The starting design is a 113-residue nanobody, and the model cannot settle on how it sits against its target, a Post-SET domain-containing protein from an Actinomycetes bacterium. Every structure and every verdict on binding here is computed, and none comes from experiment.

Target sequence: MRERDRRVGENELLFREVNERVKEISDTFNFRMPQEDFICECGDESCTQRVRVSAEEYEQVRSRPTHFFVLPGHELPDVETVVRRLDRFFVVEKNEGEPAELAVAEDPRS

Starting nanobody: QVQLVESGGGLVQPGRSLRLSCAASGYGSRILFAAWYRQAPGKQRELVASIVLDSYIAYADSVKGRFTISRDNGKNTVYLQMNSLKPEDTAVYYCNVRISSYWGQGTQVTVSS

In silico complex, binder last:
């Protein structure tokens, strides 16, 4: 139980870090496409699905260290709340307390 | 602490092939992201290829169709297969597996007749 919860939490933060590298690569190659393929940030190891997110949408999510984007239905209601719903993805905010504190502490932009 | 060791470089004639390897040690998690960069003398380091989760693979336009990035699931090793090498590919090649990971010494690739 605790080991699985720890791995899921670690994966969520790792997937955010990976998406930051995807964004850096996109910027480096000067892509002109309106949207990019990112990884769903739900942290489920079996989720390999891509989420199409515009550069503007991505930066809005990253501007808040407690915000993540996930495919619809991939949210974890015990630790996060959906704050924006789009057809392509939901934006979630980690609940106050330990979930939010961990997301802030591991923020790749801080 | 993660350490990265690049190998497989050398001096080759145009049109030939090389396979670069990047071994990561001290890395506790699976490699989910990896990238190859290169830097020629007097130039900025540039991204050459990247791979995410074996499914997101991207290449610089200058190498697309000639280079292939891959990784070995069980060995924490990333590869760059370089075919049809050109003099413009001459550079020191570096791998990277995390945003904040260290850089290795790189491996020199020289393509000249």
């Amino acid at each position: 139980m605790r080991e699985r919860d720890r791995r899921v939490g670690e994966n969520e933060l790792l997937f955010r870090e990976v998406n930051e590298r995807v964004k850096e690569i996109s910027d480096t190659f000067n892509f002109r496409m309106p949207q990019e393929d990112f990884i769903c940030e739900c942290g489920d190891e079996s989720c390999t699905q891509r989420v199409r997110v515009s550069a503007e949408e991505y930066e809005q999510v990253r501007s808040r260290p407690t915000h993540f984007f996930v495919l619809p239905g991939h949210e974890l209601p015990d630790v996060e709340t959906v704050v924006r719903r789009l057809d392509r993805f939901f934006v979630v905010e980690k609940n106050e307390g330990e979930p939010a504190e961990l997301a802030v502490a591991e923020d790749p932009r801080s | 602490q993660v350490q990265l060791v690049e190998s497989g470089g050398g001096l080759v004639q145009p049109g030939r092939s090389l396979r670069l390897s990047c071994a990561a040690s001290g890395y506790g998690s699976r490699i989910l992201f990896a990238a190859w960069y290169r830097q020629a003398p007097g130039k900025q380091r540039e991204l050459v290829a990247s791979i995410v989760l074996d499914s997101y693979i991207a290449y610089a336009d200058s190498v697309k169709g000639r280079f292939t990035i891959s990784r070995d699931n069980g060995k924490n090793t990333v590869y760059l297969q370089m075919n049809s090498l050109k003099p413009e590919d001459t550079a020191v090649y570096y791998c990277n597996v995390r945003i904040s990971s260290y850089w290795g010494q790189g491996t020199q690739v020289t393509v000249s007749s």

Residues are numbered sequentially along each chain, without an antibody numbering scheme. Each step makes one or more replacements in the binder and compares the result with the parent sequence, meaning the best design up to that point.

Swap in p.Phe33Gln + p.Val52Met + p.Tyr56Leu + p.Ile99Tyr and the nanobody ends up a weaker binder by prediction. These replacements touch all three binding loops: position 33 in CDR1, 52 and 56 in CDR2, and 99 in CDR3. Neither version has a dependable placement, so contacts cannot explain the drop.

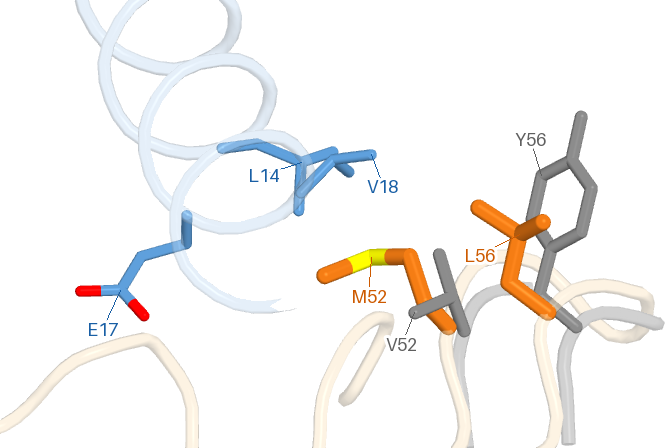
In this view of p.Tyr56Leu and p.Val52Met, with the old binder laid onto the new pose, old side chains are gray, new ones orange, and target Leu14, Glu17 and Val18 blue. In every panel, a dashed line is a polar contact in that particular model; the description keeps to bonds found in a majority of the models.

The next step models p.Ser50Val in CDR2, and it appears to enhance binding. The nanobody now takes a defined position, with Val50 against Ile25 on a target helix and Phe31 in the target loop beyond it. Trading a small hydroxyl for a branched hydrocarbon plausibly gives this nonpolar patch something to hold. The variant becomes the parent sequence.

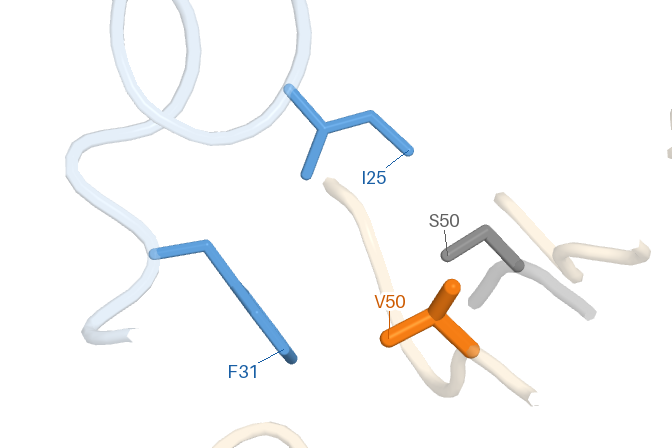
The p.Ser50Val replacement is shown with target Ile25 and Phe31.

For p.Tyr56Arg, the prediction flags a possible affinity loss. Binder Tyr56 rests on target Met33 and Arg50, and with arginine in its place the docking becomes uncertain. A flexible cation may be a poor substitute for the ring while this position lies beside a target arginine.

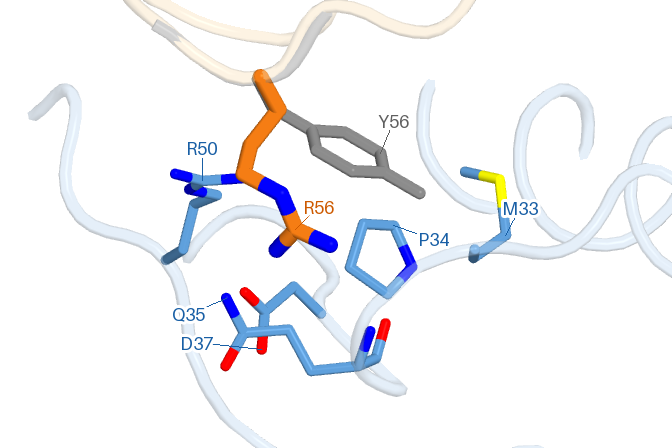
The p.Tyr56Arg variant is laid onto the earlier design's pose, near target Met33, Asp37 and Arg50.

The p.Ser29Arg + p.Ser55Thr form is expected to grip the target about as tightly as the parent sequence. In CDR1, binder position 29 goes from grazing target Leu14 to forming a salt bridge with target Glu10. In CDR2, Thr55 only brushes target Arg50, to which Ser55 makes a hydrogen bond. Binder Val50 also picks up target Met33. The gains and the loss may cancel, and neither replacement is kept.

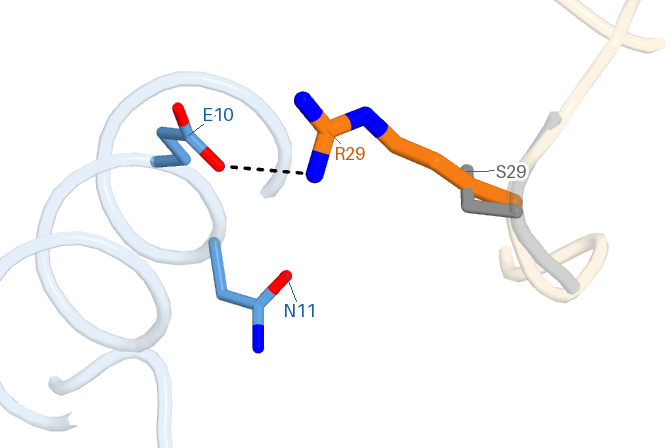
Target Glu10 and Asn11 accompany p.Ser29Arg, with the old binder laid onto the new pose.

With p.Tyr56Lys applied, predicted binding is reduced. Lysine, like arginine, gives up the ring that lies on target Met33 and Arg50, and the placement again turns unreliable. This supports the idea that positive charge at binder position 56 is unwelcome in the present arrangement.

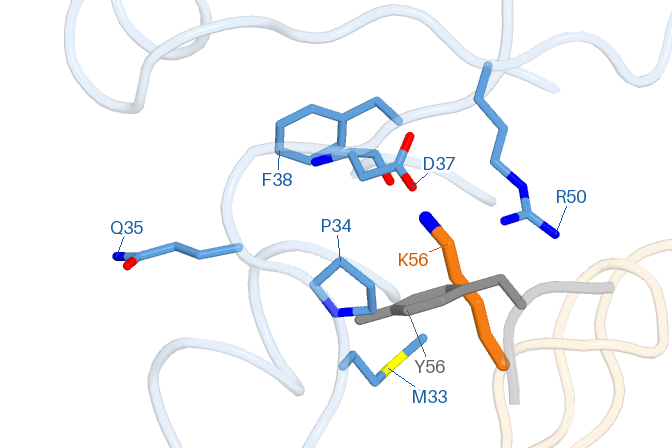
The p.Tyr56Lys replacement is drawn among target Met33, Pro34, Asp37 and Arg50.

Swap in p.Tyr56Val and the modeled binding is much like that of the parent sequence. Binder Val56 scarcely reaches target Arg50, and binder Val50 loses target Phe31, while binder Ile99 gains a backbone hydrogen bond to target Arg21. Since a small neutral residue is tolerated, losing the ring probably does not by itself explain the arginine and lysine results. The parent sequence keeps its tyrosine.

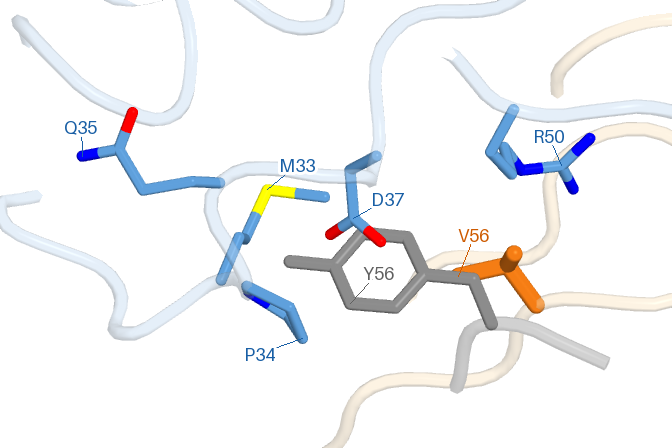
This close-up shows p.Tyr56Val beside target Met33, Asp37 and Arg50.

The model next takes p.Arg30Gly + p.Tyr56Arg, which appears to impair binding. Glycine removes the CDR1 side chain that hydrogen-bonds to the backbone of target Glu45, and no trustworthy docking remains. Arg56 is already unfavorable alone in this background, so the glycine's share is unknown.

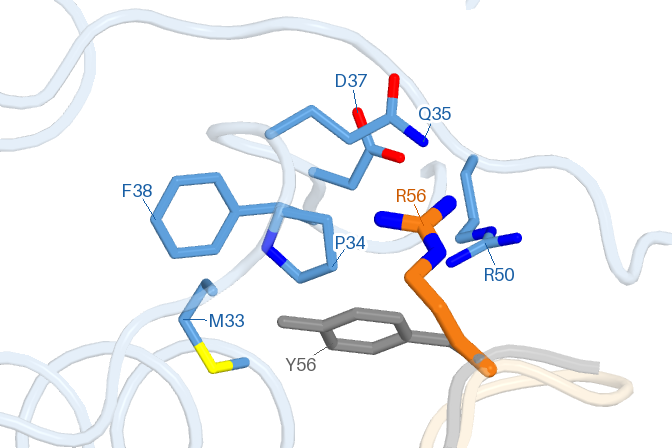
The variant carrying p.Tyr56Arg is laid onto the earlier design's pose, by target Met33, Asp37, Phe38 and Arg50.

The combination p.Val50Gly + p.Tyr59His + p.Asn96Phe + p.Ile99Phe is flagged for a possible affinity loss in the model. In the parent sequence, Val50 covers target Ile25 and Phe31, and Ile99 leans on target Glu17 and Arg21. Binder Tyr59 and Asn96 lightly touch target Phe31 and Arg21, respectively. The variant has no settled position. Stripping away the helpful valine is a reasonable suspect, but four simultaneous changes prevent a firm assignment.

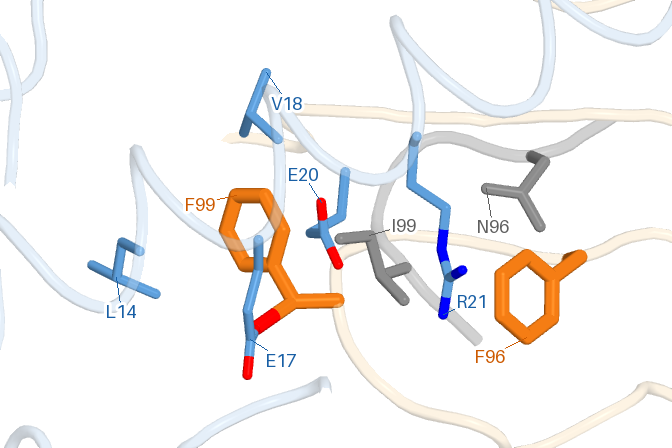
The p.Ile99Phe and p.Asn96Phe replacements appear with target Leu14, Glu17, Val18, Glu20 and Arg21.

The p.Val52Thr + p.Asp54Phe + p.Arg98Asn + p.Ser100Arg form is predicted to grip the target far more tightly. The nanobody shifts, and two positions that had no stable partner join the interface. In CDR2, Phe54 lies across the target's strand residues Asp37, Phe38, Ile39 and Arg50. In CDR3, Arg100 makes a salt bridge and a backbone hydrogen bond with target Glu17, and rests against target Arg21 despite their like charges.

Binder Thr52 meets target Met33, whereas the valine only skims target Val22 and Ile39. Binder Asn98 keeps the old arginine's contact with target Leu14 and adds Val18. Elsewhere, binder Tyr27 gains a hydrogen bond to target Asn11 and binder Ile99 reaches target Leu14, while binder Phe33, Val50 and Tyr56 let go of target Val18, Phe31 and Arg50, respectively. This step cannot divide the credit, and all four replacements pass into the parent sequence.

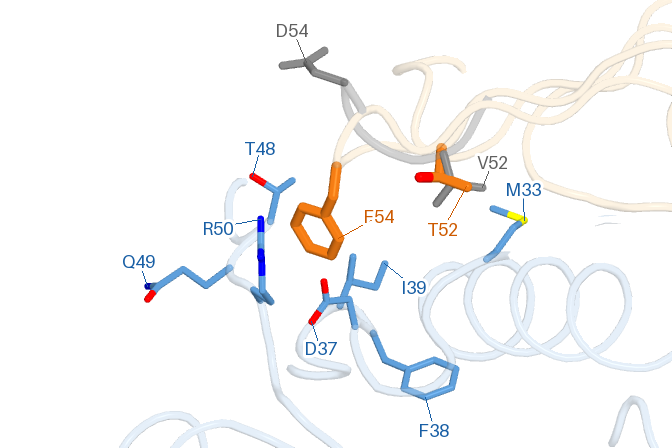
With the old binder laid onto the new pose, p.Asp54Phe and p.Val52Thr are shown against target Met33, Asp37, Phe38, Ile39 and Arg50.

With p.Arg30Val applied, computed binding is reduced. Binder Arg30 now only grazes target Ser46 and Thr48, and valine makes no lasting contact. So light a touch hardly explains the loss, though a long, positive side chain may suit the acidic target loop nearby.

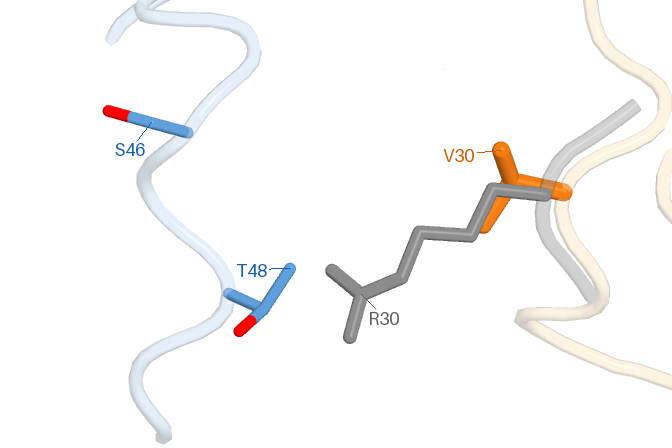
The p.Arg30Val replacement is seen next to target Ser46 and Thr48.

Swap in p.Arg30Pro + p.Tyr56Asp and the result is a weaker predicted binder. Pro30 has no regular partner on the target. Since the shift, binder Tyr56 lies on target Pro34 and Asp37 and hydrogen-bonds to the latter, whereas Asp56 just brushes target Met33 and Pro34. The bond from binder Tyr27 to target Asn11 also goes. A carboxylate near target Asp37 could be repelled, but losing Arg30 may be enough to account for the outcome.

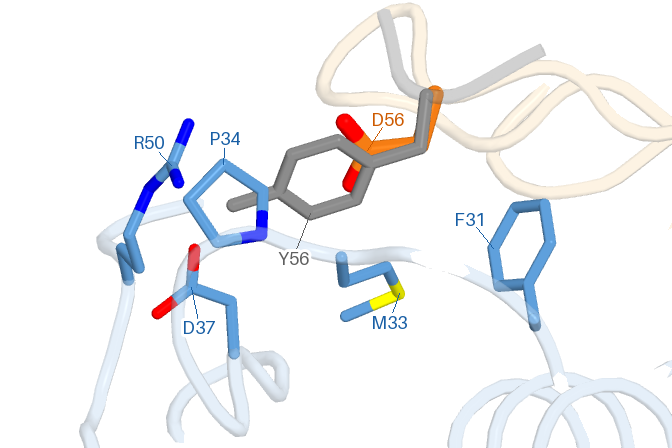
Target Met33, Pro34, Asp37 and Arg50 are drawn around p.Tyr56Asp.

The following step models p.Asn98Ser, which appears to impair binding. Binder Ser98 forms a backbone hydrogen bond with target Arg21 but abandons target Leu14 and Val18, and neighboring Ile99 comes off target Glu17. Covering the helix's nonpolar face seems to be worth more here than the added bond.

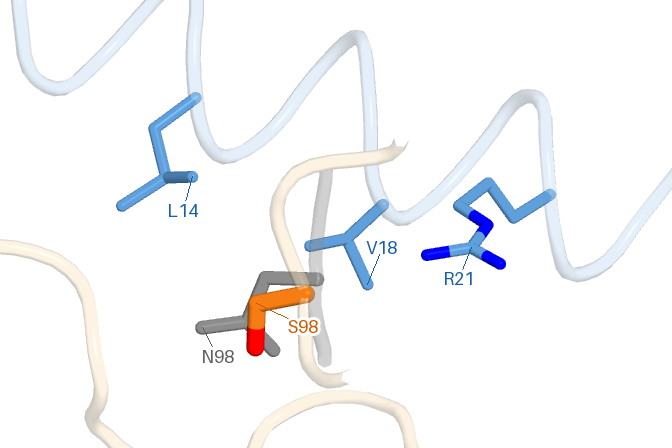
The p.Asn98Ser replacement is shown with target Leu14, Val18 and Arg21.

For p.Leu53Ile in CDR2, the prediction flags little or no effect on affinity. Isoleucine preserves the leucine's contact with target Thr48 and adds target Ile39, while binder Phe54 reaches target Gln49. Either aliphatic shape seems to fit, and the extra contacts bring no clear benefit. Leucine stays.

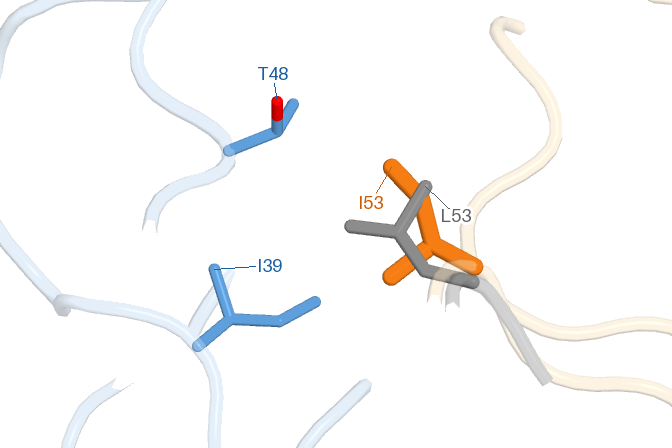
This view places p.Leu53Ile by target Ile39 and Thr48.

The p.Leu32His form is expected to grip the target less tightly. This CDR1 position sits on target Phe15 and Val18, and histidine keeps both while also touching Ile39. Those surroundings are all nonpolar, so burying a polar ring there probably carries a cost. Binder Arg100 also loses its salt bridge to target Glu17.

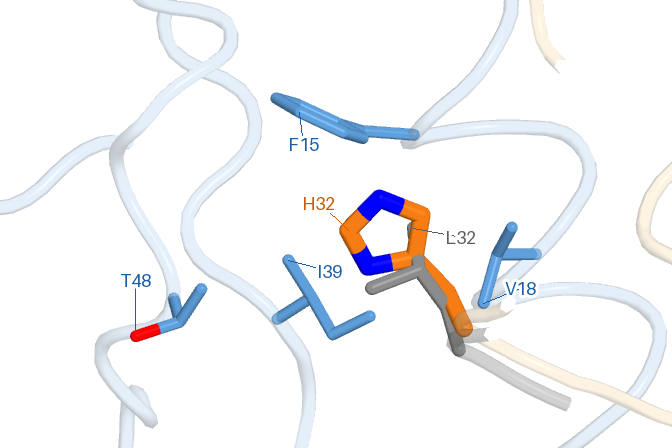
The p.Leu32His replacement is drawn with target Phe15, Val18, Ile39 and Thr48.

With p.Phe54Arg applied, modeled binding is greatly reduced. Binder Arg54 still touches target Arg50 and hydrogen-bonds to the backbone of target Thr48, but it leaves target Asp37, Phe38 and Ile39. Farther away, binder Phe33 loses target Val22, and target Glu17 loses both its contact with binder Ile99 and its backbone hydrogen bond with binder Arg100. This single replacement suggests that the phenyl ring anchors the wider interface.

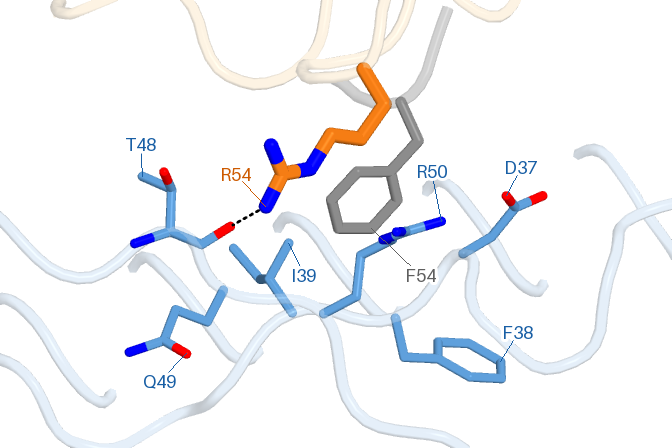
Target Asp37, Phe38, Ile39, Thr48 and Arg50 frame p.Phe54Arg.

Swap in p.Val50Pro + p.Tyr56Arg and the nanobody ends up a stronger binder by prediction. Pro50 retains the valine's contact with target Ile25 and extends to target Phe29. Arg56 trades the tyrosine's partners, target Pro34 and Asp37, for a place on target Phe31 and a salt bridge with target Glu36. Binder Tyr27, Phe33 and Phe54 give up their links to target Asn11, Val22 and Phe38, respectively.

Arginine at this position was unfavorable earlier, when the site lay beside target Arg50. It now has an acidic partner, which may explain why it fits, although its effect cannot be separated from the proline's. Both replacements enter the parent sequence.

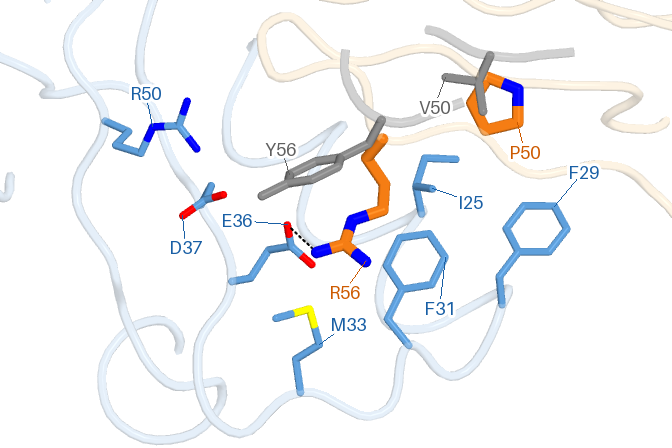
The p.Tyr56Arg and p.Val50Pro replacements appear with target Ile25, Phe29, Phe31 and Glu36.

Modeled next is p.Tyr27Asp + p.Pro50Ile + p.Ala58Pro + p.Arg100Tyr, and it appears to impair binding severely. Binder Arg100 bridges to both Glu17 and Glu24 of the target in the parent sequence, whereas Tyr100 merely grazes target Arg21. Binder Asp27 drops the tyrosine's faint contacts with target Arg7, Glu10 and Asn11, and Ile50 keeps target Ile25 but misses Phe29. Binder Pro58 adds target Ile25 to the alanine's Phe29 and Phe31. Binder Phe54 regains target Phe38, while Thr52 and Ile99 lose target Val22 and Leu14. The missing salt bridges are a likely cause, though not an isolated one.

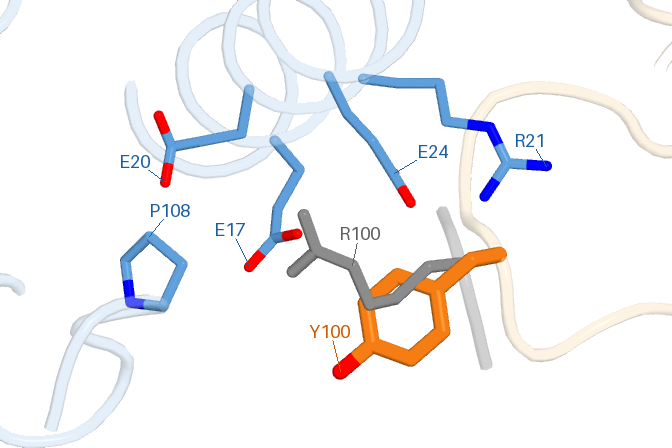
The p.Arg100Tyr replacement is shown near target Glu17, Glu20, Arg21 and Glu24.

The pair p.Phe54Asp + p.Arg100Asn is flagged for a large affinity loss in the model. Binder Asp54 forms a salt bridge with target Arg50 but no longer covers target Asp37 and Ile39. Binder Asn100 reaches neither target glutamate and only skims Arg21. Binder Leu47 gains target Ile25 and binder Arg56 bonds to the backbone of target Asp37, while binder Ala58 loses target Phe29. The new contacts seem a poor exchange for the ring and the arginine together.

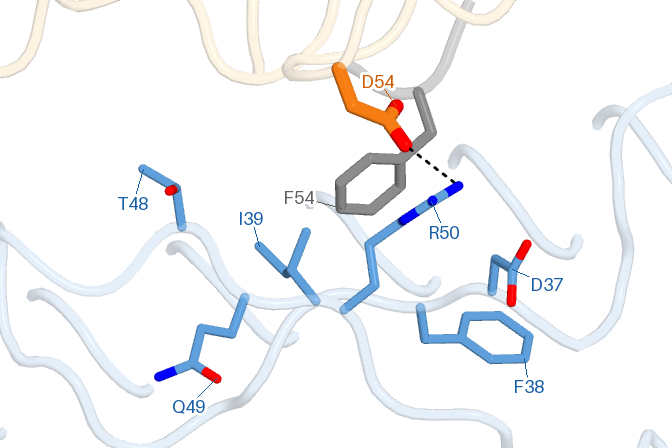
This close-up sets p.Phe54Asp against target Asp37, Phe38, Ile39 and Arg50.

The best design overall carries p.Ser50Pro + p.Val52Thr + p.Asp54Phe + p.Tyr56Arg + p.Arg98Asn + p.Ser100Arg. It is predicted to bind far better than the starting nanobody, and its interface is modeled with confidence.

Final nanobody: QVQLVESGGGLVQPGRSLRLSCAASGYGSRILFAAWYRQAPGKQRELVAPITLFSRIAYADSVKGRFTISRDNGKNTVYLQMNSLKPEDTAVYYCNVNIRSYWGQGTQVTVSS

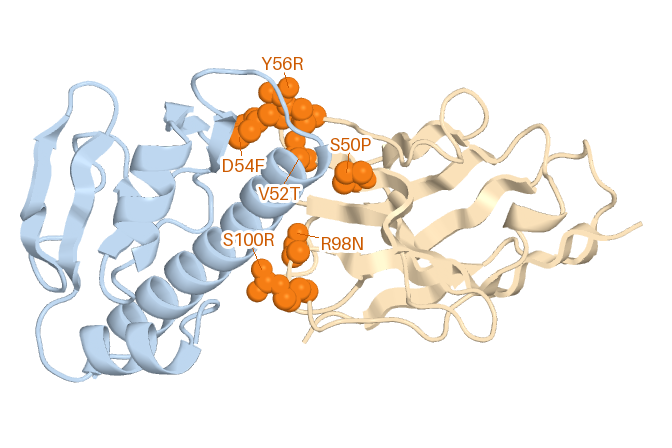
The whole final complex has the target in pale blue and the binder in pale orange, with side chains that differ from the start as orange spheres.

The predictions favor a binder that covers the target's nonpolar surfaces and places positive charges beside its acidic residues. Binder position 54 wants a large hydrophobic side chain, here phenylalanine, over target Asp37, Ile39 and Arg50. Position 32 does better with leucine than histidine against target Leu14, Phe15, Val18 and Ile39. Position 50 suits a compact nonpolar residue, valine or proline, on target Ile25, with proline also reaching Phe29. Binder Asn98 and Ile99 help cover target Val18 and Leu14, and position 53 accepts leucine or isoleucine.

Arginine is favored at binder position 100, facing target Glu17 and Glu24, although that position is only ever changed along with others. It is also favored at position 30, by the backbone of target Glu45. At position 56 it appears useful only in the later setting, with Pro50 present and target Glu36 within reach. The predictions argue against a charged residue at binder position 54, a polar ring at 32, and shorter side chains at 30, 98 or 100. They also caution against giving up nonpolar coverage for a new hydrogen bond or salt bridge.